Target, a toxin from Rhodopseudomonas: MARKFRLSEQAEADLNSIWRYIASADVRAANGQIDRLTEAMDLLAEAPLAGRARPEFGAQLRSFFLRGYTIFYVVTPGGIEIARVLHERMDIDPADFS

Starting antibody Fv: VH: EVQLQESGPGLVKPSETLSLTCTVSGFSLDDDHLSWVRQPPGKGLEWLGVMLLKDKTKYNSVFKSRLTISKDNSKNQVSLKLSSVTAADTAVYYCARLLMYAPVFAYWGQGTLVTVSS VL: DIVLTQSPDSLAVSLGERATINCRASESLDSGFRYDLHWFQQKPGQPPKLLIYRAYIRRSGIPDRFSGSGSRTDFTLTISSLQAEDVAVYYCHQFNGGRSTFGGGTKVEIK

Modelled complex:
Amino acid sequence: MARKFRLSEQAEADLNSIWRYIASADVRAANGQIDRLTEAMDLLAEAPLAGRARPEFGAQLRSFFLRGYTIFYVVTPGGIEIARVLHERMDIDPADFS
Amino acid sequence: EVQLQESGPGLVKPSETLSLTCTVSGFSLDDDHLSWVRQPPGKGLEWLGVMLLKDKTKYNSVFKSRLTISKDNSKNQVSLKLSSVTAADTAVYYCARLLMYAPVFAYWGQGTLVTVSS
Amino acid sequence: DIVLTQSPDSLAVSLGERATINCRASESLDSGFRYDLHWFQQKPGQPPKLLIYRAYIRRSGIPDRFSGSGSRTDFTLTISSLQAEDVAVYYCHQFNGGRSTFGGGTKVEIK
């Protein structure tokens, strides 16, 4: 079975918010940023330990920084699950992962 | 929590106007798009139209001459009006939230059956 | 408008066997890097339920036996090992230029 990523509902909401923010100025740039983030998620599913361990936010949580955003994920038997996608300037709180 | 609920009369007479309301919670109608989709009994899904950002609308060309979608932000509602109905307009009517990053209808109401009958 | 043609119209599959549903678009769905083709499951009396979006991404809570594949005009939904709860009608869907279309549906039954 190929390793895959899946998005939590919160991560879906995060991606939708990222799209809306960028698209207010440039729809093509918004689509491009989503594509880069989801491509990074594909790569992380194949190499789950490439991200940094973040036990301060959750025992199994890992993070990966890309182009102003941090992808937070956990490793699963079939790949990874994306917990959040947060902008680099946002304050990060353990409650963001509950 | 995102919730969508369709409401309106279940029976409409031929030649009259079908009027439905979708009441939403958990997101802002100014920030996301809401669409209407219908399904005649035993048939497939038919997209009717969408309320886009800045109160722009797009309609399925088959229904465009009879269809109006409007928004009331103070009530968190999007409305559907379909004029000059016939028996062919009998269907379950759904509202659905379009997440534009995909773009995909990720959230749906339960649907409401409208029967067009004399 | 982009026409989506599903095949077959109906499909009977033994429990635990593979089910394959095809969707063909009348024009390429290439929106740059990705394909904006989505798959829904619908059971009687229920709204459609999103399974797979952007051709390949499985939604949270959807079992691993569901997968999407394909490109440009030809897309496939695969159920690797059919379960009793997978009896439903399956629809492909696309959104482009503010306009949406659905495939005609594929009814999946247990053989």

Antibody residues are marked HC (heavy chain) or LC (light chain), numbered sequentially along each; unmarked residues belong to the target. All structures and binding outcomes here were predicted by computer, not measured.

The site spanned two helices, one carrying E12, L15, N16, W19 and R20, the other I34, D35 and E39, plus the strand from F5 to L7. HC residues 99 to 101, in CDR-H3, lay against the helices, CDR-H1 reached N16 and R20, and CDR-L2 followed the strand. This design was the first baseline, the running best against which edits were compared.

## Round 1: HC Y101S and LC R59Y

Together, HC Y101S and LC R59Y sharply decreased predicted affinity. HC Y101 had packed against E12, L15, N16, W19 and I34, while LC R59, in CDR-L2, had formed a salt bridge with E12. The variant had no reliable pose, and either loss could have been responsible.

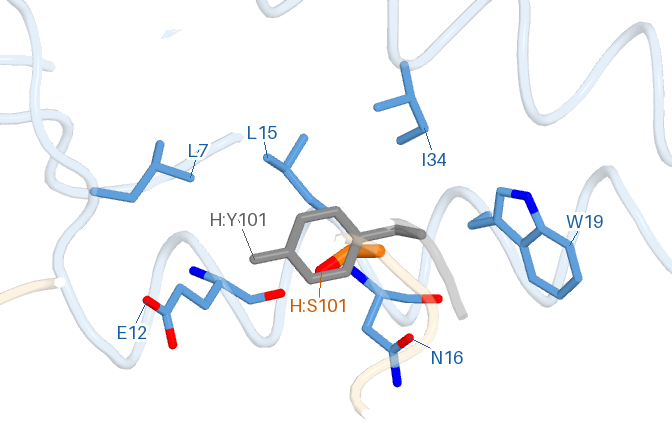
HC Y101S overlaid on the earlier pose near target E12, N16 and W19, with the old side chain gray, the new orange and the target blue. In every panel, a dashed line is a polar contact in that particular model; the text counts only contacts that most of the models share.

## Round 2: LC R59E

Predicted affinity fell steeply with LC R59E alone. No trustworthy pose emerged, but an acid facing E12 would plausibly turn the salt bridge into repulsion.

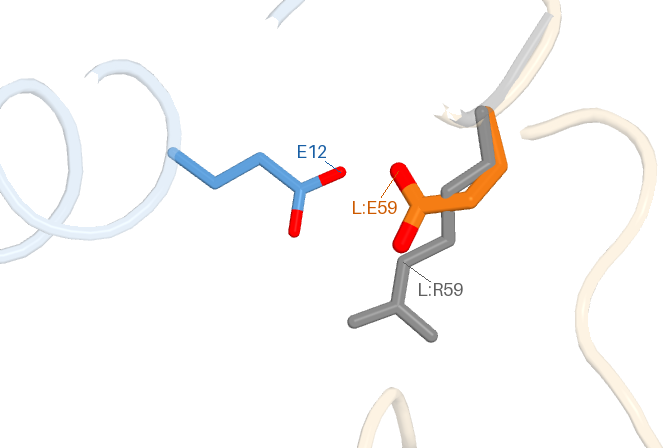
LC R59E overlaid on the earlier pose beside target E12.

## Round 3: HC L99T

HC L99T brought a large decrease in predicted affinity. The leucine had rested on N16, and the shorter, more polar threonine may have covered it poorly, though the variant could not be placed with confidence.

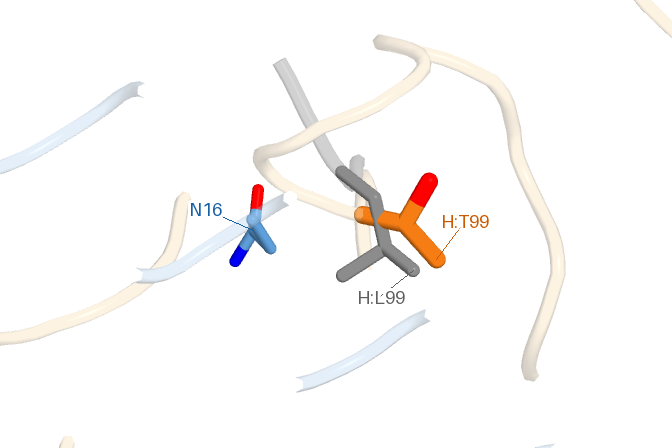
HC L99T overlaid on the earlier pose beside target N16.

## Round 4: LC R34H

LC R34H, in CDR-L1, left predicted affinity essentially unchanged. The arginine had only grazed D35, whereas histidine hydrogen-bonded to it. Elsewhere HC M100 gained packing on N16, but LC Y53 and LC R58 lost theirs on the strand, perhaps cancelling any benefit. The baseline stood.

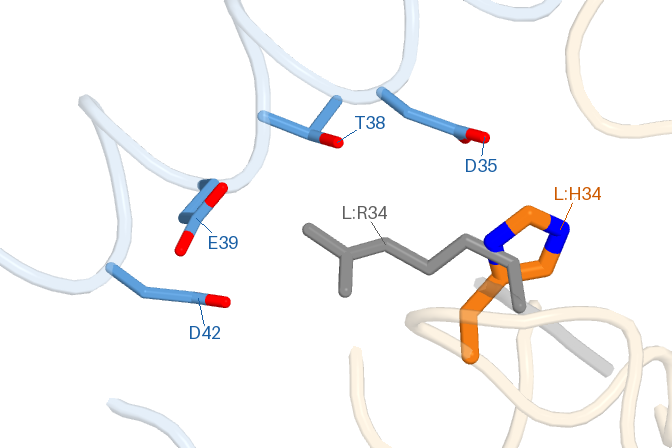
LC R34H with target D35, T38, E39 and D42.

## Round 5: LC Y53F and LC S60N

Combining LC Y53F with LC S60N made little difference to predicted affinity, and neither was kept. At framework position LC 53, phenylalanine packed on L7 as tyrosine had, suggesting that the ring sufficed for this contact. In CDR-L2, LC S60 had brushed R6 through E9 and E12, while asparagine settled against S8.

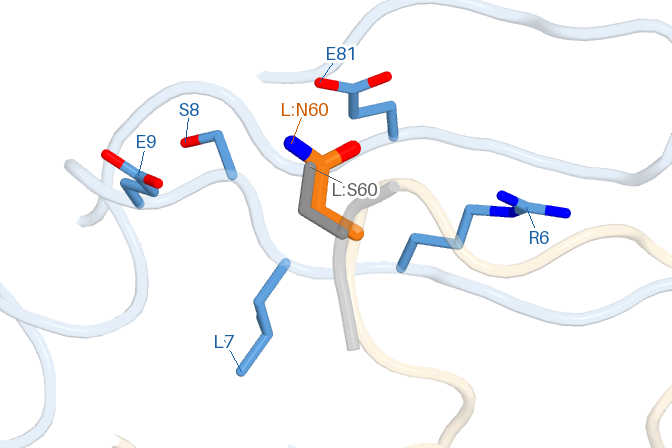
LC S60N near target R6, L7, S8 and E9.

## Round 6: HC D31T and HC L99R

Predicted affinity dropped heavily with HC D31T and HC L99R. The pair removed a CDR-H1 acid lying against R20 and put a positive charge where leucine had covered N16. Neither edit was isolated, and there was no dependable pose to interpret.

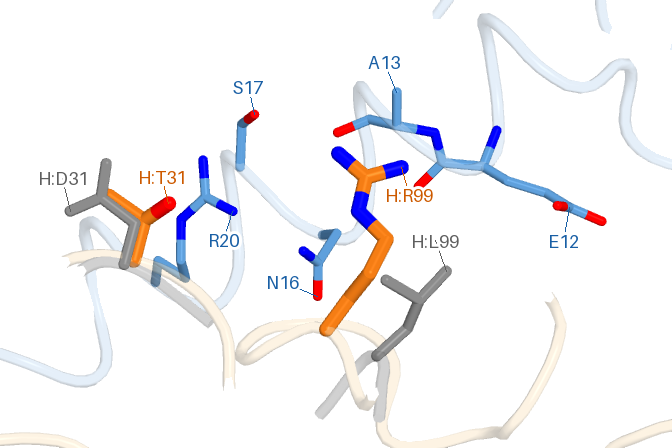
HC D31T and HC L99R overlaid on the earlier pose near target N16 and R20.

## Round 7: HC L99Y and LC R58L

HC L99Y with LC R58L increased predicted affinity, and both entered the baseline. Tyrosine extended the contact from N16 alone to E12, A13 and N16. In CDR-L2, leucine still packed on R6 but no longer set one positive charge beside another. Either edit could explain the gain. Hydrogen bonds also appeared from the HC D31 backbone to R20 and from HC Y107 to E9, and LC Y53 gained packing on E12.

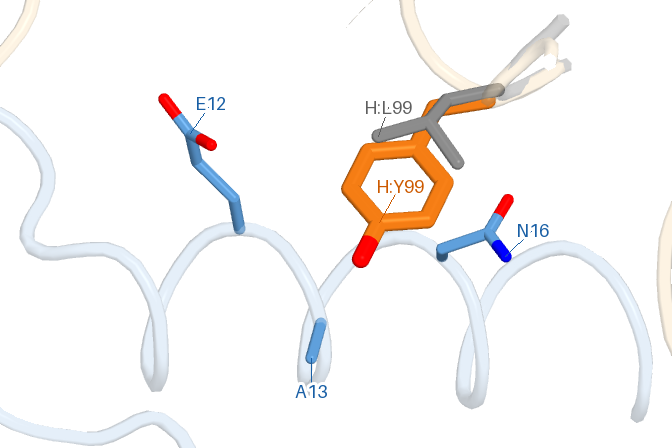
HC L99Y with target E12, A13 and N16.

## Round 8: LC L58Q

With LC L58Q, predicted affinity held level, so leucine stayed. Glutamine kept the packing on R6 and added a hydrogen bond to it, plus a backbone-to-backbone bond with L7. Such bonds may do little more than replace those made with water.

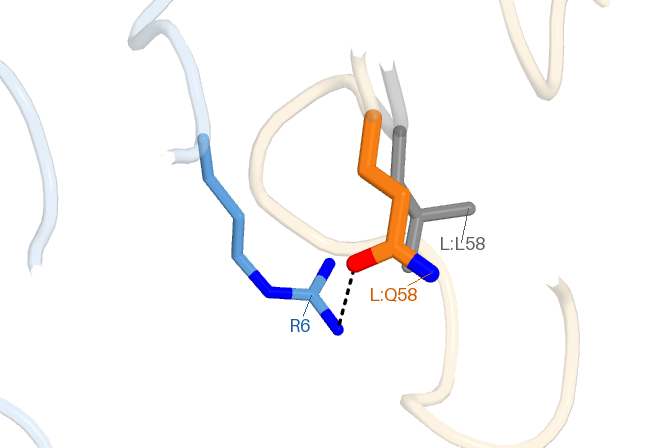
LC L58Q beside target R6.

## Round 9: HC Y101Q

HC Y101Q decreased predicted affinity severely and left the pose uncertain. A flexible, polar glutamine probably could not replace the broad ring lying against L15, W19 and I34.

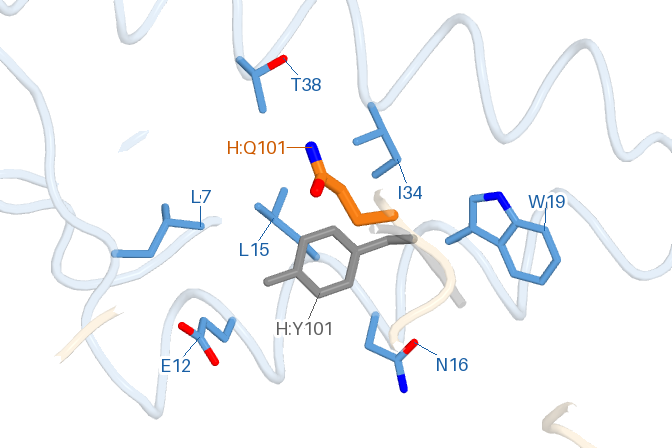
HC Y101Q with target residues including L15, W19 and I34.

## Round 10: HC Y99W and LC R54T

A large decrease in predicted affinity followed HC Y99W and LC R54T. Tryptophan retained only E12 of the tyrosine's three partners, and threonine gave up the CDR-L2 salt bridge to D35. Hydrogen bonds from HC D32 to N16 and HC Y107 to E9 also disappeared, although LC S60 gained bonds to E12. A poorly fitting ring, the lost charge pair or both could have been at fault.

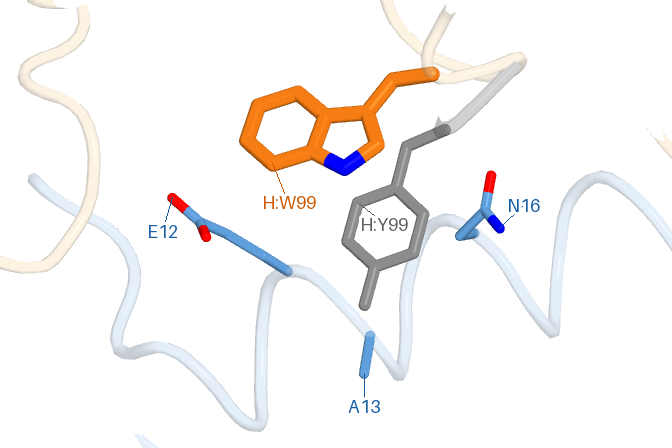
HC Y99W with target E12, A13 and N16.

## Round 11: HC Y101W

Predicted affinity increased with HC Y101W, which was carried forward. Tryptophan preserved the tyrosine's packing on E12, L15, N16, W19 and I34, reached L7 as well, and hydrogen-bonded to the E12 backbone. The indole seemed to fill this largely hydrophobic patch better while offering an NH donor.

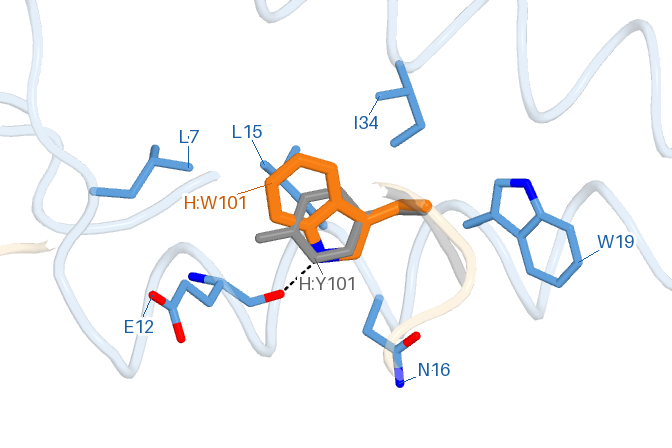
HC Y101W among target L7, E12, L15, N16, W19 and I34.

## Round 12: LC F33S

LC F33S had no appreciable effect on predicted affinity and was not kept. This CDR-L1 phenylalanine, initially against D35 and E39, made no consistent contact in the baseline model. Serine hydrogen-bonded to E39, apparently for little return.

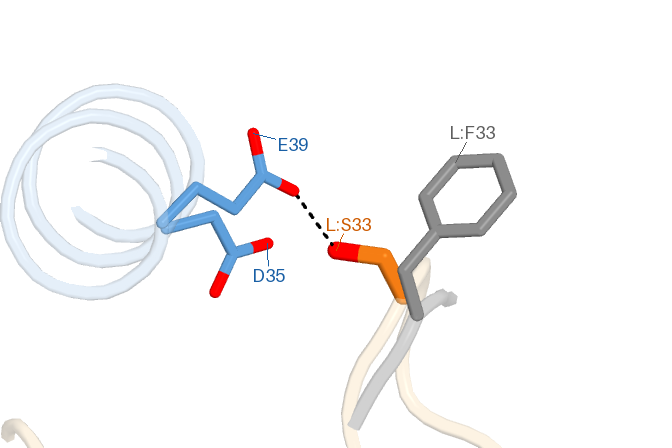
LC F33S near target D35 and E39.

## Round 13: HC M100S

HC M100S decreased predicted affinity, so methionine remained. Both residues packed on W19, and serine even showed a backbone hydrogen bond to N16. The contacts did not explain the decrease, though a serine would bury less of the W19 ring.

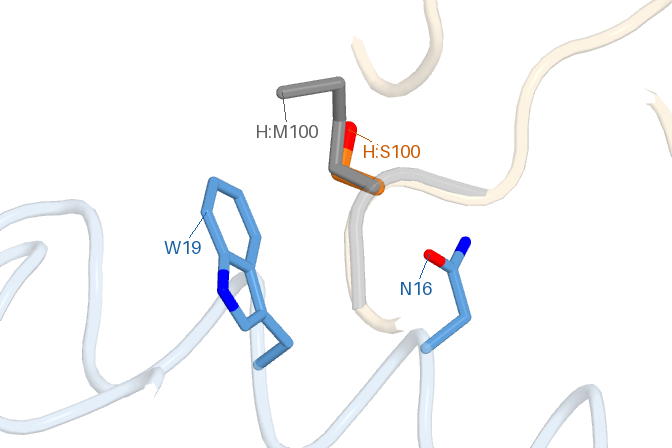
HC M100S with target N16 and W19.

## Round 14: LC R34H

Tried on the updated baseline, LC R34H increased predicted affinity and was adopted. Here arginine had formed a salt bridge with D35, which histidine only skimmed, so the contacts gave no clear reason for the gain. The contrast with round 4 suggested a dependence on the intervening edits.

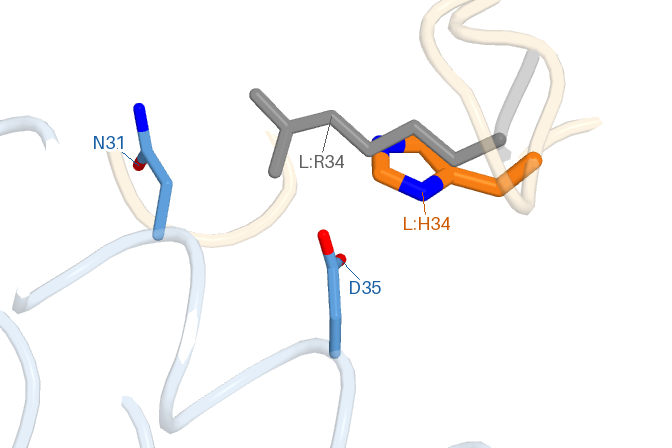
LC R34H near target N31 and D35.

## Round 15: HC Y107L and LC R59Y

Pairing HC Y107L with LC R59Y greatly decreased predicted affinity. Leucine lost the CDR-H3 tyrosine's hydrogen bond to E9. LC Y59 kept the backbone bond to R6 but replaced the E12 salt bridge with packing. LC Y53 also left L7, and new LC S60 contacts with E9 and E12 did not compensate. The result fitted a need for positive charge at LC 59 without isolating it.

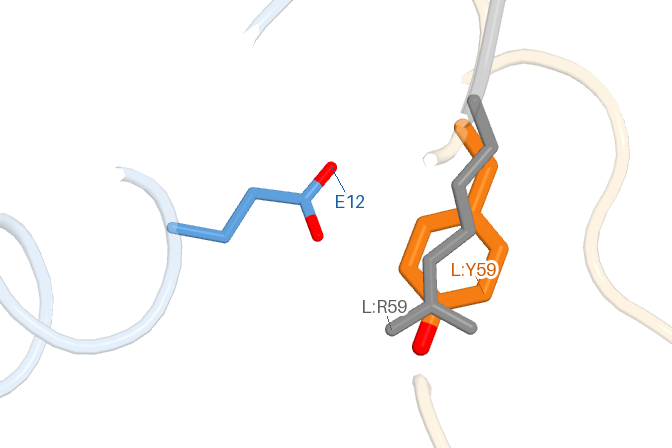
LC R59Y beside target E12.

## Round 16: HC D31E

Predicted affinity stayed about the same with HC D31E, and aspartate was retained. The longer glutamate kept the packing and backbone hydrogen bond with R20 and added a salt bridge, perhaps too solvent-exposed to matter.

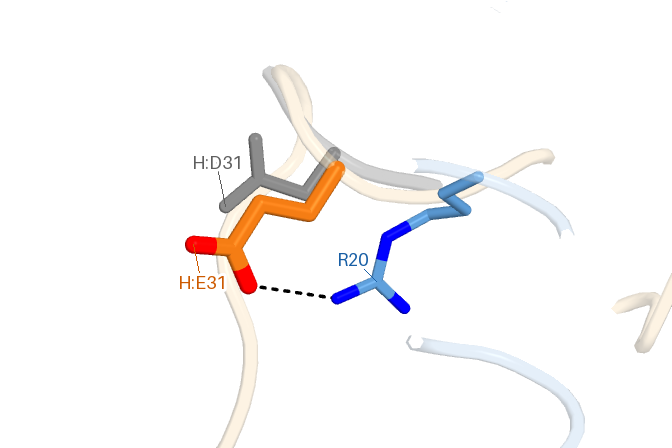
HC D31E beside target R20.

## Round 17: HC M100S

On this baseline, HC M100S caused a large decrease in predicted affinity and was rejected. Serine again touched W19 and bonded to N16 through its backbone. This time the bonds from HC D31 to R20 and HC Y107 to E9 vanished, while LC I57 and LC S60 gained packing on L7 and S8. Methionine's bulk may have helped seat the heavy chain.

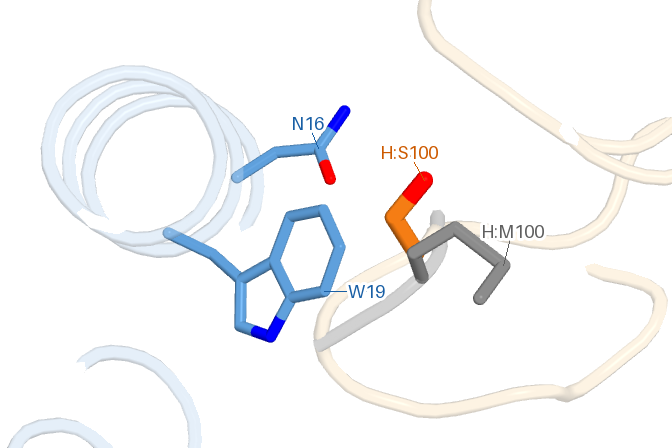
HC M100S with target N16 and W19.

## The final design

The best design came from round 14 and carried HC L99Y, HC Y101W, LC R34H and LC R58L. Its predicted affinity was far higher than at the start, and its interface was confidently modelled.

Final sequence: VH: EVQLQESGPGLVKPSETLSLTCTVSGFSLDDDHLSWVRQPPGKGLEWLGVMLLKDKTKYNSVFKSRLTISKDNSKNQVSLKLSSVTAADTAVYYCARLYMWAPVFAYWGQGTLVTVSS VL: DIVLTQSPDSLAVSLGERATINCRASESLDSGFHYDLHWFQQKPGQPPKLLIYRAYILRSGIPDRFSGSGSRTDFTLTISSLQAEDVAVYYCHQFNGGRSTFGGGTKVEIK

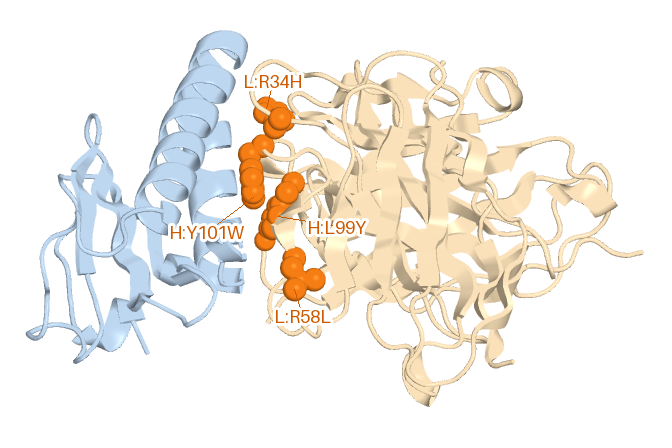
The final complex, with the target pale blue, the antibody pale orange and side chains differing from the start as orange spheres.

## What this target wants

The predictions favored a large aromatic at HC 101, best of all tryptophan, against L15, W19 and I34. Beside it they favored methionine at HC 100 on W19, and tyrosine at HC 99 over E12 and N16. They also favored arginine at LC 59 facing E12 and an uncharged leucine or glutamine at LC 58 beside R6, although the gains at HC 99 and LC 58 were never separated. Histidine at LC 34 helped only in the later background.

The final model also held hydrogen bonds from HC D32 to N16 and HC Y107 to E9, and a salt bridge from LC D64 to R6. The predictions argued against small or polar replacements for HC 99 to 101 such as threonine, serine and glutamine, and against an acid at LC 59. Extra polar contacts at HC 31, LC 33 and LC 58 brought no predicted gain.